The target is carbonic anhydrase from the Terrabacteria group, possibly a single domain of the protein.

Target sequence: MIVTLNGKTPKIHPDAFIAPNATIIGDVEVEAGANIWFGAQIRGDNGSIHIGARASIQDNVVIHVAPGGKTIIESDVLVGHGAVVHGCTLKKGCFIGINSVVLDNAVVGEKAMVAALSLVLHNCEIPARHVAVGAPAQVKKEISGESLRVVELGPVLYAENSQIYREQGIGLPGQAEQI

Starting minibinder sequence: GDEDEEFFKAIEEEAKKMKKKGYLILKNKDGNEVEVTYEDLSDVEKAKEIFKKIKKVLKINSKQLTDILMILAKYGDPDWFHIFAQVLIEDDDI

Predicted starting complex, target first:
């Protein structure tokens, strides 16, 4: 469901996949190749939300924004099922684990990982290519080698998986018009 | 080279069957094999154990293991990616 609020209509690239029951409201931009999965709730009512190219926003993810602020999800970011992303910056290629929470003015660094069920507090910075774990999340170790390759491959996997759905005509109107 | 391509293609074909069968058999060129079930991949601790067994029994390196795991996610269940990622990032020995 795509909703105009206060004269602002979500700007969605035609190459993005949007599941039919996802809800996108207001000042939201969705770049090419982004894949937004079932039950995702994305509300740019109090500020703006940017969802970068090939980002994966998985089932029942909640994305909201602080008053007058921004939520920025850079390219190739993976946001796992049920995560809450609120008023923060997710740097290129980072991995937000299932049911984790990232709060206002946090920054998750490039290709960093937030483990499942973790809480990244307000203003917390997770350095690039590090794993953060727990509630509150603490940086545990650097990601390298094959573990880094796995972080890099996740967005590719879900972009490919979304094409299976698009090929069957699953998605919002207008996506079915793409070949 | 060609042997690697045949190895991974065979694994791809087995992964496609897993949706129907509930398990798959990974086999290397020497005939060593590992059975992998849905239960093996449903839990981080069980997944750690089966990944170590796959690597040891099939005599493969970490890159080949990653390739196998991504084939399983692609043709089996994409949600396994979350478990695979958690195991590989947490366990330096895999």

All structures and binding outcomes here are computed predictions, and none has been checked by experiment.

Problem: How do Asn61Ser, in a binder loop, and Phe81Ile, in binder helix 5, affect the starting design?

Solution: The design ranks about the same, so neither swap is kept. Isoleucine gives up the ring's contacts with target Leu78, Phe95 and Tyr158, but still meets Val150, Gly154 and Leu157 and adds Leu153, which may compensate. Position 61 has no lasting target contact either way.

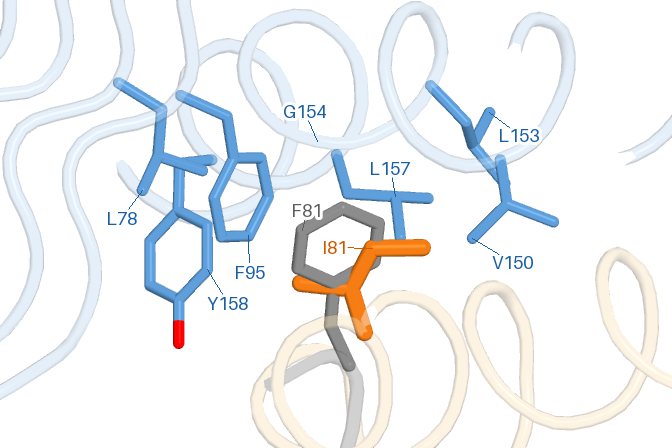
Phe81Ile near target Phe95, Val150 and Leu157, with the old side chain gray, the new one orange and target residues blue. These views use one predicted model apiece and draw its polar contacts as dashes; a bond that most other predictions lack is treated as absent in the text.

Problem: What do Pro78Ser and His82Val, both in helix 5, do to the starting design?

Solution: They are predicted to impair binding and are dropped. Serine keeps the backbone hydrogen bond to target Tyr158 and gains a bond to Asn161, but loses proline's packing against both. Valine still touches target Phe95 and Ile98, yet cannot make histidine's hydrogen bonds to Gln58 and Tyr158. Either loss could matter.

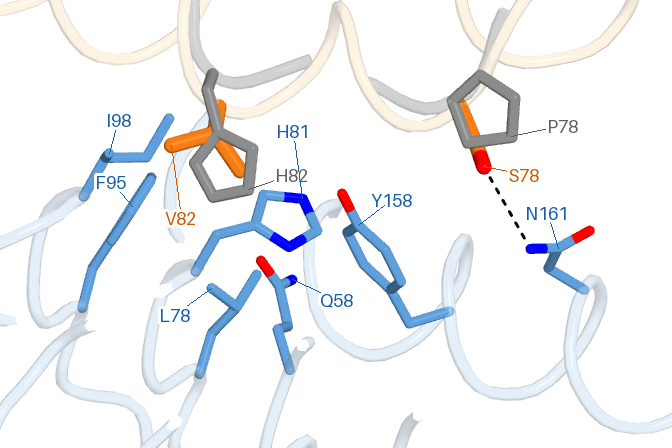
His82Val and Pro78Ser with target Gln58, Phe95, Tyr158 and Asn161.

Problem: How does the starting design fare with Phe81Asp and Ala85Pro in helix 5?

Solution: It ranks far worse, and both swaps are discarded. Of phenylalanine's target partners, aspartate retains only Tyr158, and its charge probably suits this hydrophobic patch poorly. Proline adds target Val150 to alanine's Phe95 contact, but may distort the helix.

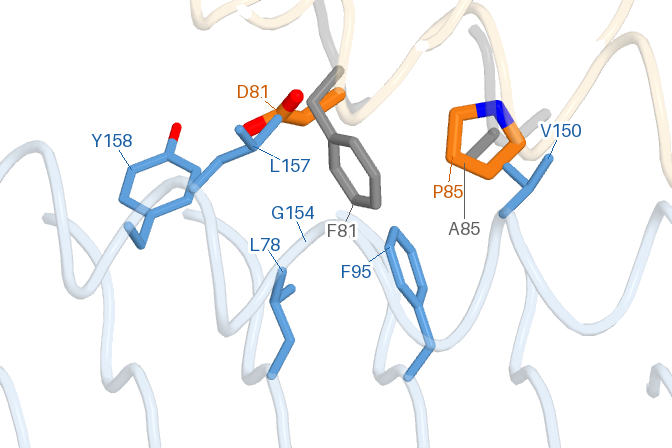
Phe81Asp and Ala85Pro with target Phe95, Val150 and Tyr158.

Problem: What follows from Pro78Arg and Asp79Gly, early in helix 5?

Solution: This design scores below the start and is set aside. Arginine touches target Asn161 but loses proline's packing and backbone bond with Tyr158. Glycine gives up aspartate's hydrogen bond to target His81. Together they probably loosen this end of the helix.

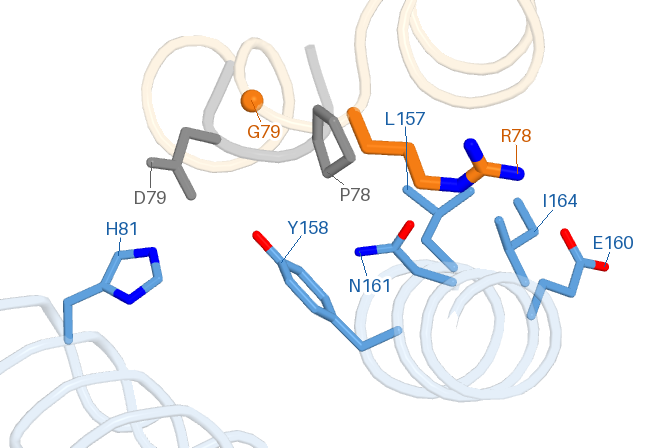
Pro78Arg and Asp79Gly with target His81, Tyr158 and Asn161.

Problem: How do Ser62Phe in helix 4 and Pro78Asp in helix 5 compare with the start?

Solution: Predicted binding is essentially unchanged, and the start remains the best design so far. Phenylalanine rests against target Glu146, which serine only grazes. Aspartate preserves proline's contacts, adds target Leu157 and hydrogen-bonds to Asn161. Losses elsewhere, including binder Thr66's bond to Glu146, may offset these gains.

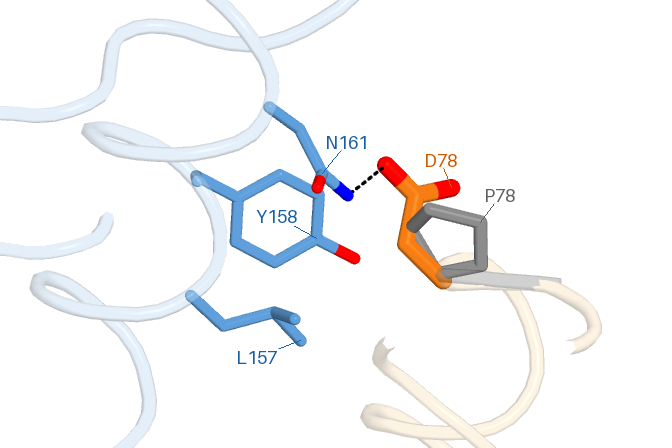
Pro78Asp with target Leu157, Tyr158 and Asn161.

Problem: What is the effect of Ser62Leu in helix 4 with Asp92Glu in the loop after helix 5?

Solution: The pair is predicted to improve binding, and both swaps carry forward in the best design so far. Leucine lies against target Glu146, offering more surface than serine. Glutamate keeps aspartate's salt bridge to target Lys141, perhaps with a more comfortable reach. Their separate contributions are unknown.

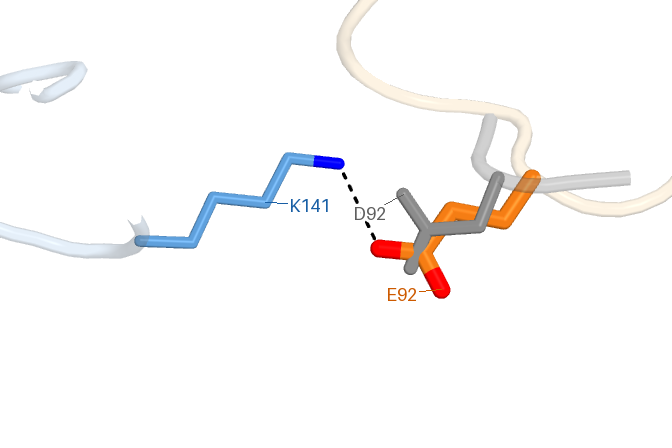
Asp92Glu with target Lys141.

Problem: How does this design respond to Lys63Gln in helix 4 and Ile89Ala in helix 5?

Solution: It is expected to become a weaker binder, so neither swap stays. Glutamine keeps the contact with target Glu146 and removes a positive charge near Arg149. Alanine touches target Met113 and Ile143, but isoleucine's Ser147 contact and backbone bond to Lys141 disappear, which may outweigh any relief from repulsion.

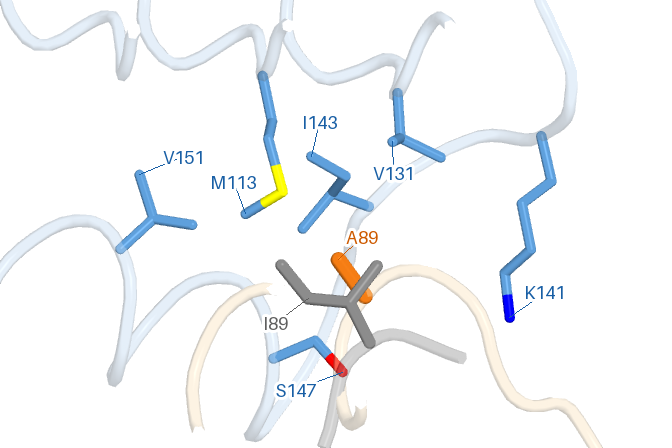
Ile89Ala with target Met113, Lys141, Ile143 and Ser147.

Problem: What happens with Leu62Met and Ala73Gly, both in helix 4?

Solution: The design ranks worse than the best design so far and is dropped. Methionine meets target Glu146 as leucine does. Glycine, however, hardly reaches target Leu157, which alanine's methyl group touches, and may make the helix less stable. Binder Glu92 also loses its salt bridge to Lys141.

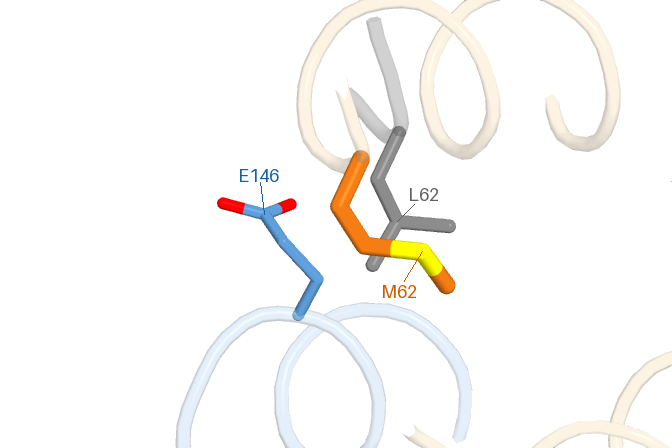
Leu62Met with target Glu146.

Problem: What do Leu62Tyr in helix 4 and Phe81Asn in helix 5 bring?

Solution: The result scores below the best design so far, which stands. Tyrosine keeps the target Glu146 contact and adds a hydrogen bond to Ser147. Asparagine bonds to the backbone of target Val150, but retains only Leu157 from the ring's broad packing. The new bonds probably cannot replace that hydrophobic coverage.

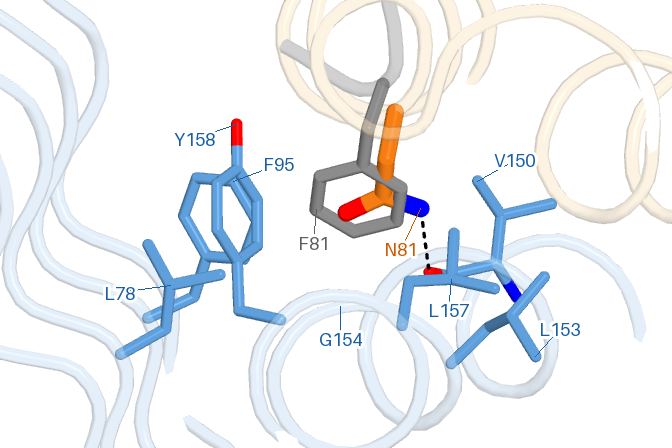
Phe81Asn with target Phe95, Val150, Leu157 and Tyr158.

Problem: Where do Pro78Leu in helix 5 and Glu92Tyr in the following loop leave the design?

Solution: It ranks about level with the best design so far, and the swaps are not adopted. Leucine reproduces proline's contacts with target Leu157, Tyr158 and Asn161. Tyrosine loses the salt bridge and only brushes target Lys141, suggesting that this bridge is dispensable here.

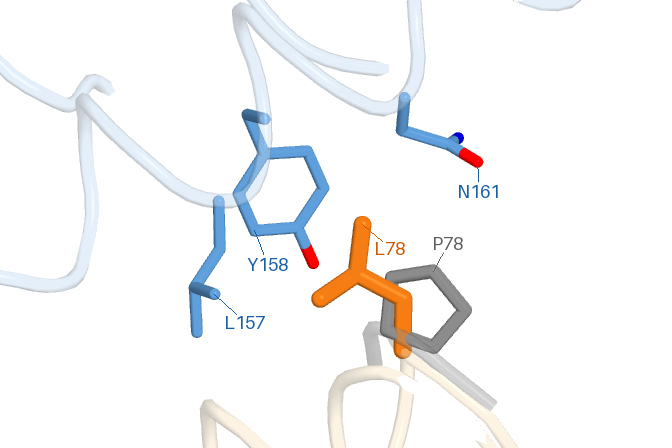
Pro78Leu with target Leu157, Tyr158 and Asn161.

Problem: What comes of Lys74Pro in helix 4 with Pro78Ser in helix 5?

Solution: Predicted binding is much weaker, and the pair is discarded. Proline removes the salt bridge to target Glu160 and may disrupt helix 4. Serine keeps the backbone bond to target Tyr158 and gains a bond to His81, but sheds the packing against Leu157, Tyr158 and Asn161.

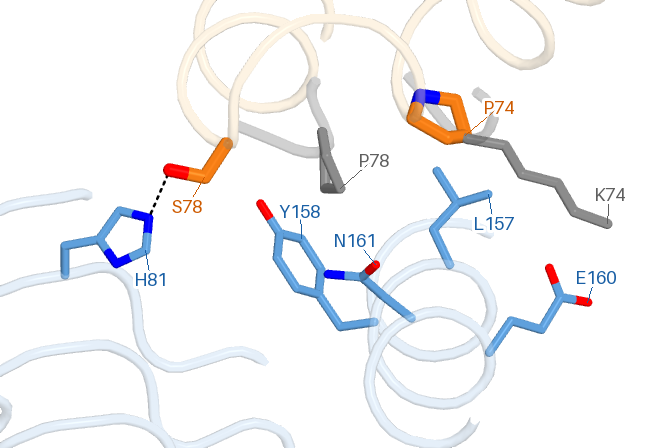
Pro78Ser and Lys74Pro with target His81, Tyr158 and Glu160.

Problem: How do Lys63Arg and Leu72Ile, both in helix 4, change the design?

Solution: It is expected to be a stronger binder and becomes the best design so far, with both swaps retained. Like lysine, arginine touches target Glu146 and sits near the similarly charged Arg149, but it also forms a salt bridge to Glu146 and leans against Arg149. Position 72 has no lasting target contact either way, though it could act through the binder's fold.

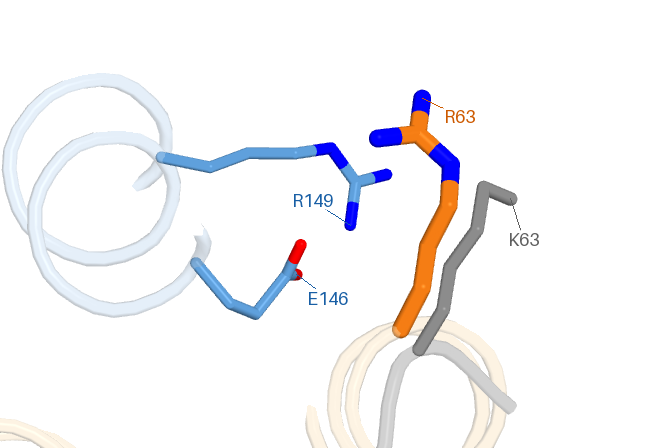
Lys63Arg with target Glu146 and Arg149.

Problem: What does this design make of Met70Leu in helix 4 and Gln86Glu in helix 5?

Solution: The swaps are predicted to impair binding and are left out. Methionine spans target Leu153 and Leu157, whereas the shorter leucine meets only Leu153. Glutamate merely skims target Met113, from a position previously out of contact. Binder Thr66 also loses its hold on Glu146.

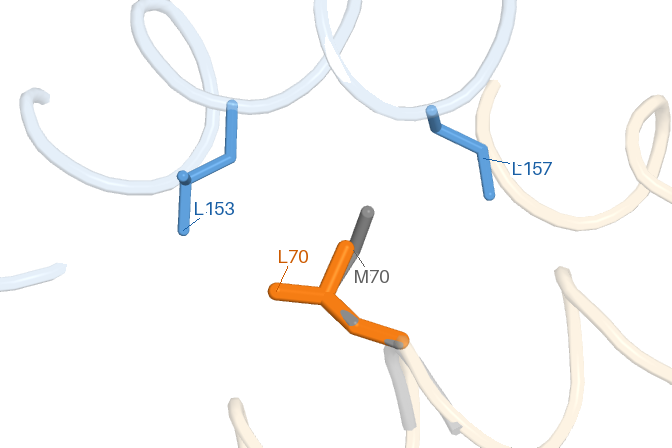
Met70Leu with target Leu153 and Leu157.

Problem: How does the design fare with Met70Ile in helix 4 and His82Leu in helix 5?

Solution: It scores far below the best design so far, so neither swap is kept. Isoleucine touches target Leu153 but misses Leu157. Leucine fits against target Leu78, Phe95 and Ile98, yet forfeits histidine's bonds to Gln58 and Tyr158. As with valine, hydrophobic contact alone seems insufficient at position 82.

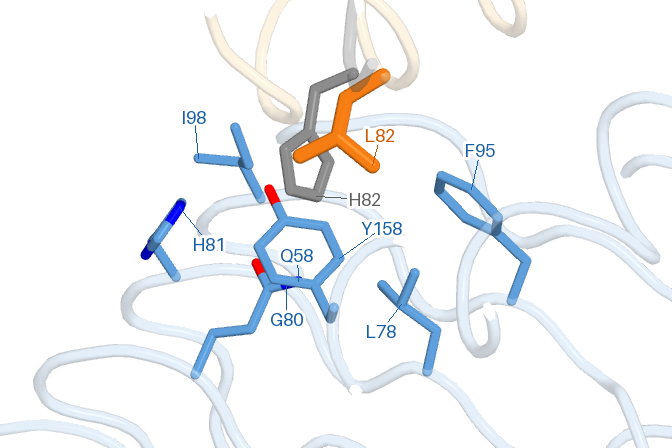
His82Leu with target Gln58, Phe95, Ile98 and Tyr158.

Problem: What if Met70Ile is paired with Asp79Lys in helix 5?

Solution: This design also ranks far worse and is dropped. Isoleucine now scarcely contacts target Arg149 and Leu153. Lysine reverses the charge at position 79 and loses aspartate's hydrogen bonds to target His81 and Tyr158. Both helices probably lose some grip.

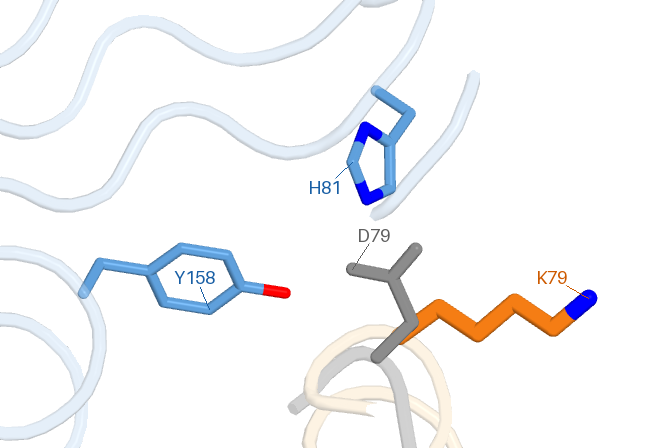
Asp79Lys with target His81 and Tyr158.

Problem: What is the outcome of Thr66Asn and Lys74Ile in helix 4?

Solution: A much weaker binder is expected, and the best design so far is unchanged. Threonine touches and hydrogen-bonds to target Glu146, while asparagine bonds to its backbone and meets Val150. Position 74 makes only glancing contact before and after. Binder Met70 and Pro78 both lose target Leu157, hinting at a shifted fit, but the contacts do not fully explain so large a drop.

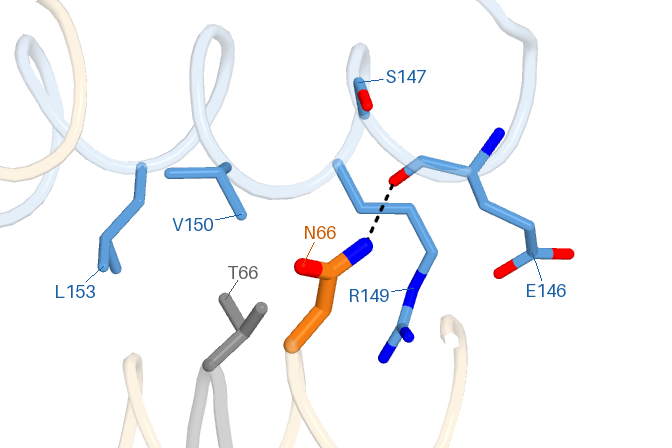
Thr66Asn with target Glu146 and Val150.

Problem: How do Met70Phe in helix 4 and Phe81Leu in helix 5 perform?

Solution: They rank far worse and are discarded. At position 70, phenylalanine keeps methionine's contacts with target Leu153 and Leu157. Leucine at 81 retains only target Gly154 and Leu157, covering less than isoleucine did in that position. Lost coverage is a plausible cause, though the bulkier residue at 70 may contribute.

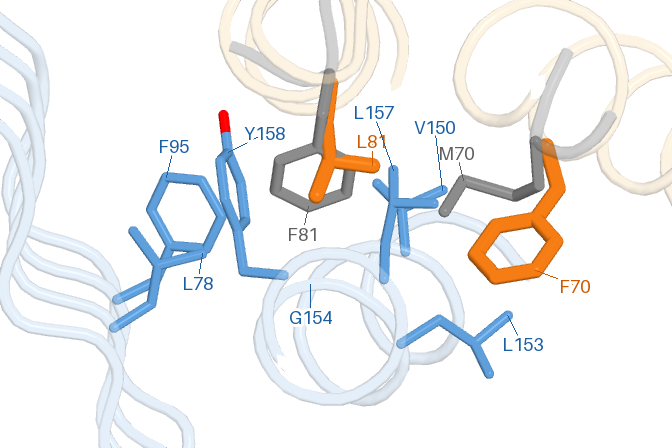
Phe81Leu and Met70Phe with target Phe95, Leu153, Gly154 and Leu157.

Problem: What do Ile50Leu in helix 3 and Arg63Lys in helix 4 do?

Solution: Predicted binding hardly changes, and the best design so far stays. Position 50 has no lasting target contact with either residue. Lysine still touches target Glu146 but loses the salt bridge and the packing against Arg149. The earlier gain therefore cannot be confidently credited to that bridge.

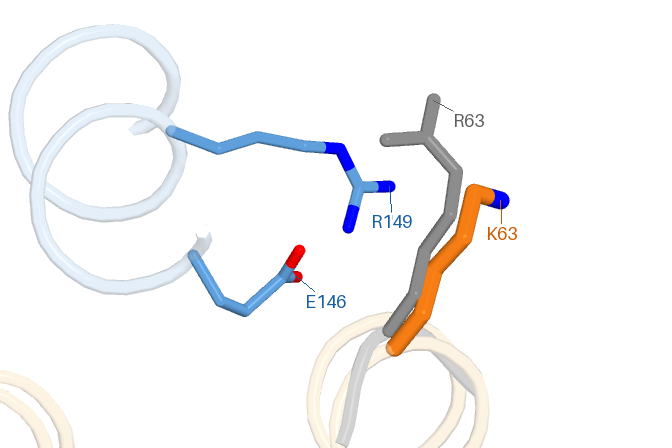
Arg63Lys with target Glu146 and Arg149.

The best design overall carries Ser62Leu, Lys63Arg, Leu72Ile and Asp92Glu. It ranks better than the start, and its interface is predicted with confidence.

Final sequence: GDEDEEFFKAIEEEAKKMKKKGYLILKNKDGNEVEVTYEDLSDVEKAKEIFKKIKKVLKINLRQLTDILMIIAKYGDPDWFHIFAQVLIEDEDI

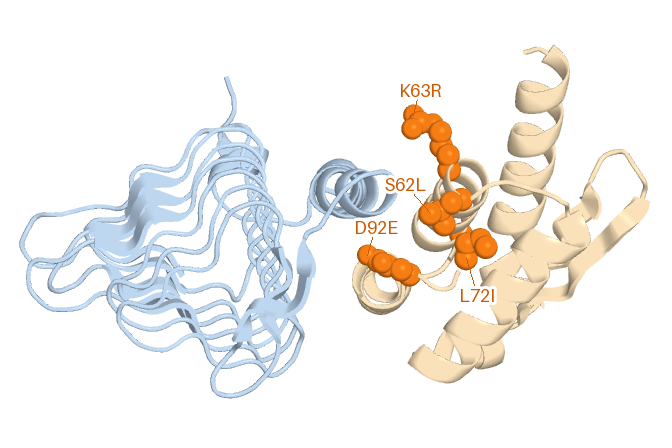
The final complex, with the target pale blue, the binder pale orange and side chains that differ from the start as orange spheres.

Because the swaps come in pairs, preferences at single positions are inferences. In binder helix 5, the predictions favor broad hydrophobic coverage at position 81, where phenylalanine spans target Leu78, Phe95, Val150, Gly154, Leu157 and Tyr158 and isoleucine appears tolerable. They favor hydrogen-bonding side chains nearby: Asp79 for target His81 and Tyr158, and His82 for Gln58 and Tyr158. Position 78 seems to need packing against Tyr158, which proline, leucine and aspartate all provide. Ile89 adds a hydrophobic anchor at target Met113.

In helix 4, the predictions favor long, flexible Met70 across target Leu153 and Leu157, with Ala73 alongside. Leu62, Thr66 and arginine or lysine at 63 suit target Glu146, while Asp67 pairs with Arg149. In the loop, Glu92 complements target Lys141, although that bridge appears optional.

The predictions disfavor designs with small polar residues or leucine at 81, purely hydrophobic residues at 82, glycine or lysine at 79, or replacements for Met70. They also count against designs that put glycine at 73 or proline at 74 or 85, where the helices may suffer.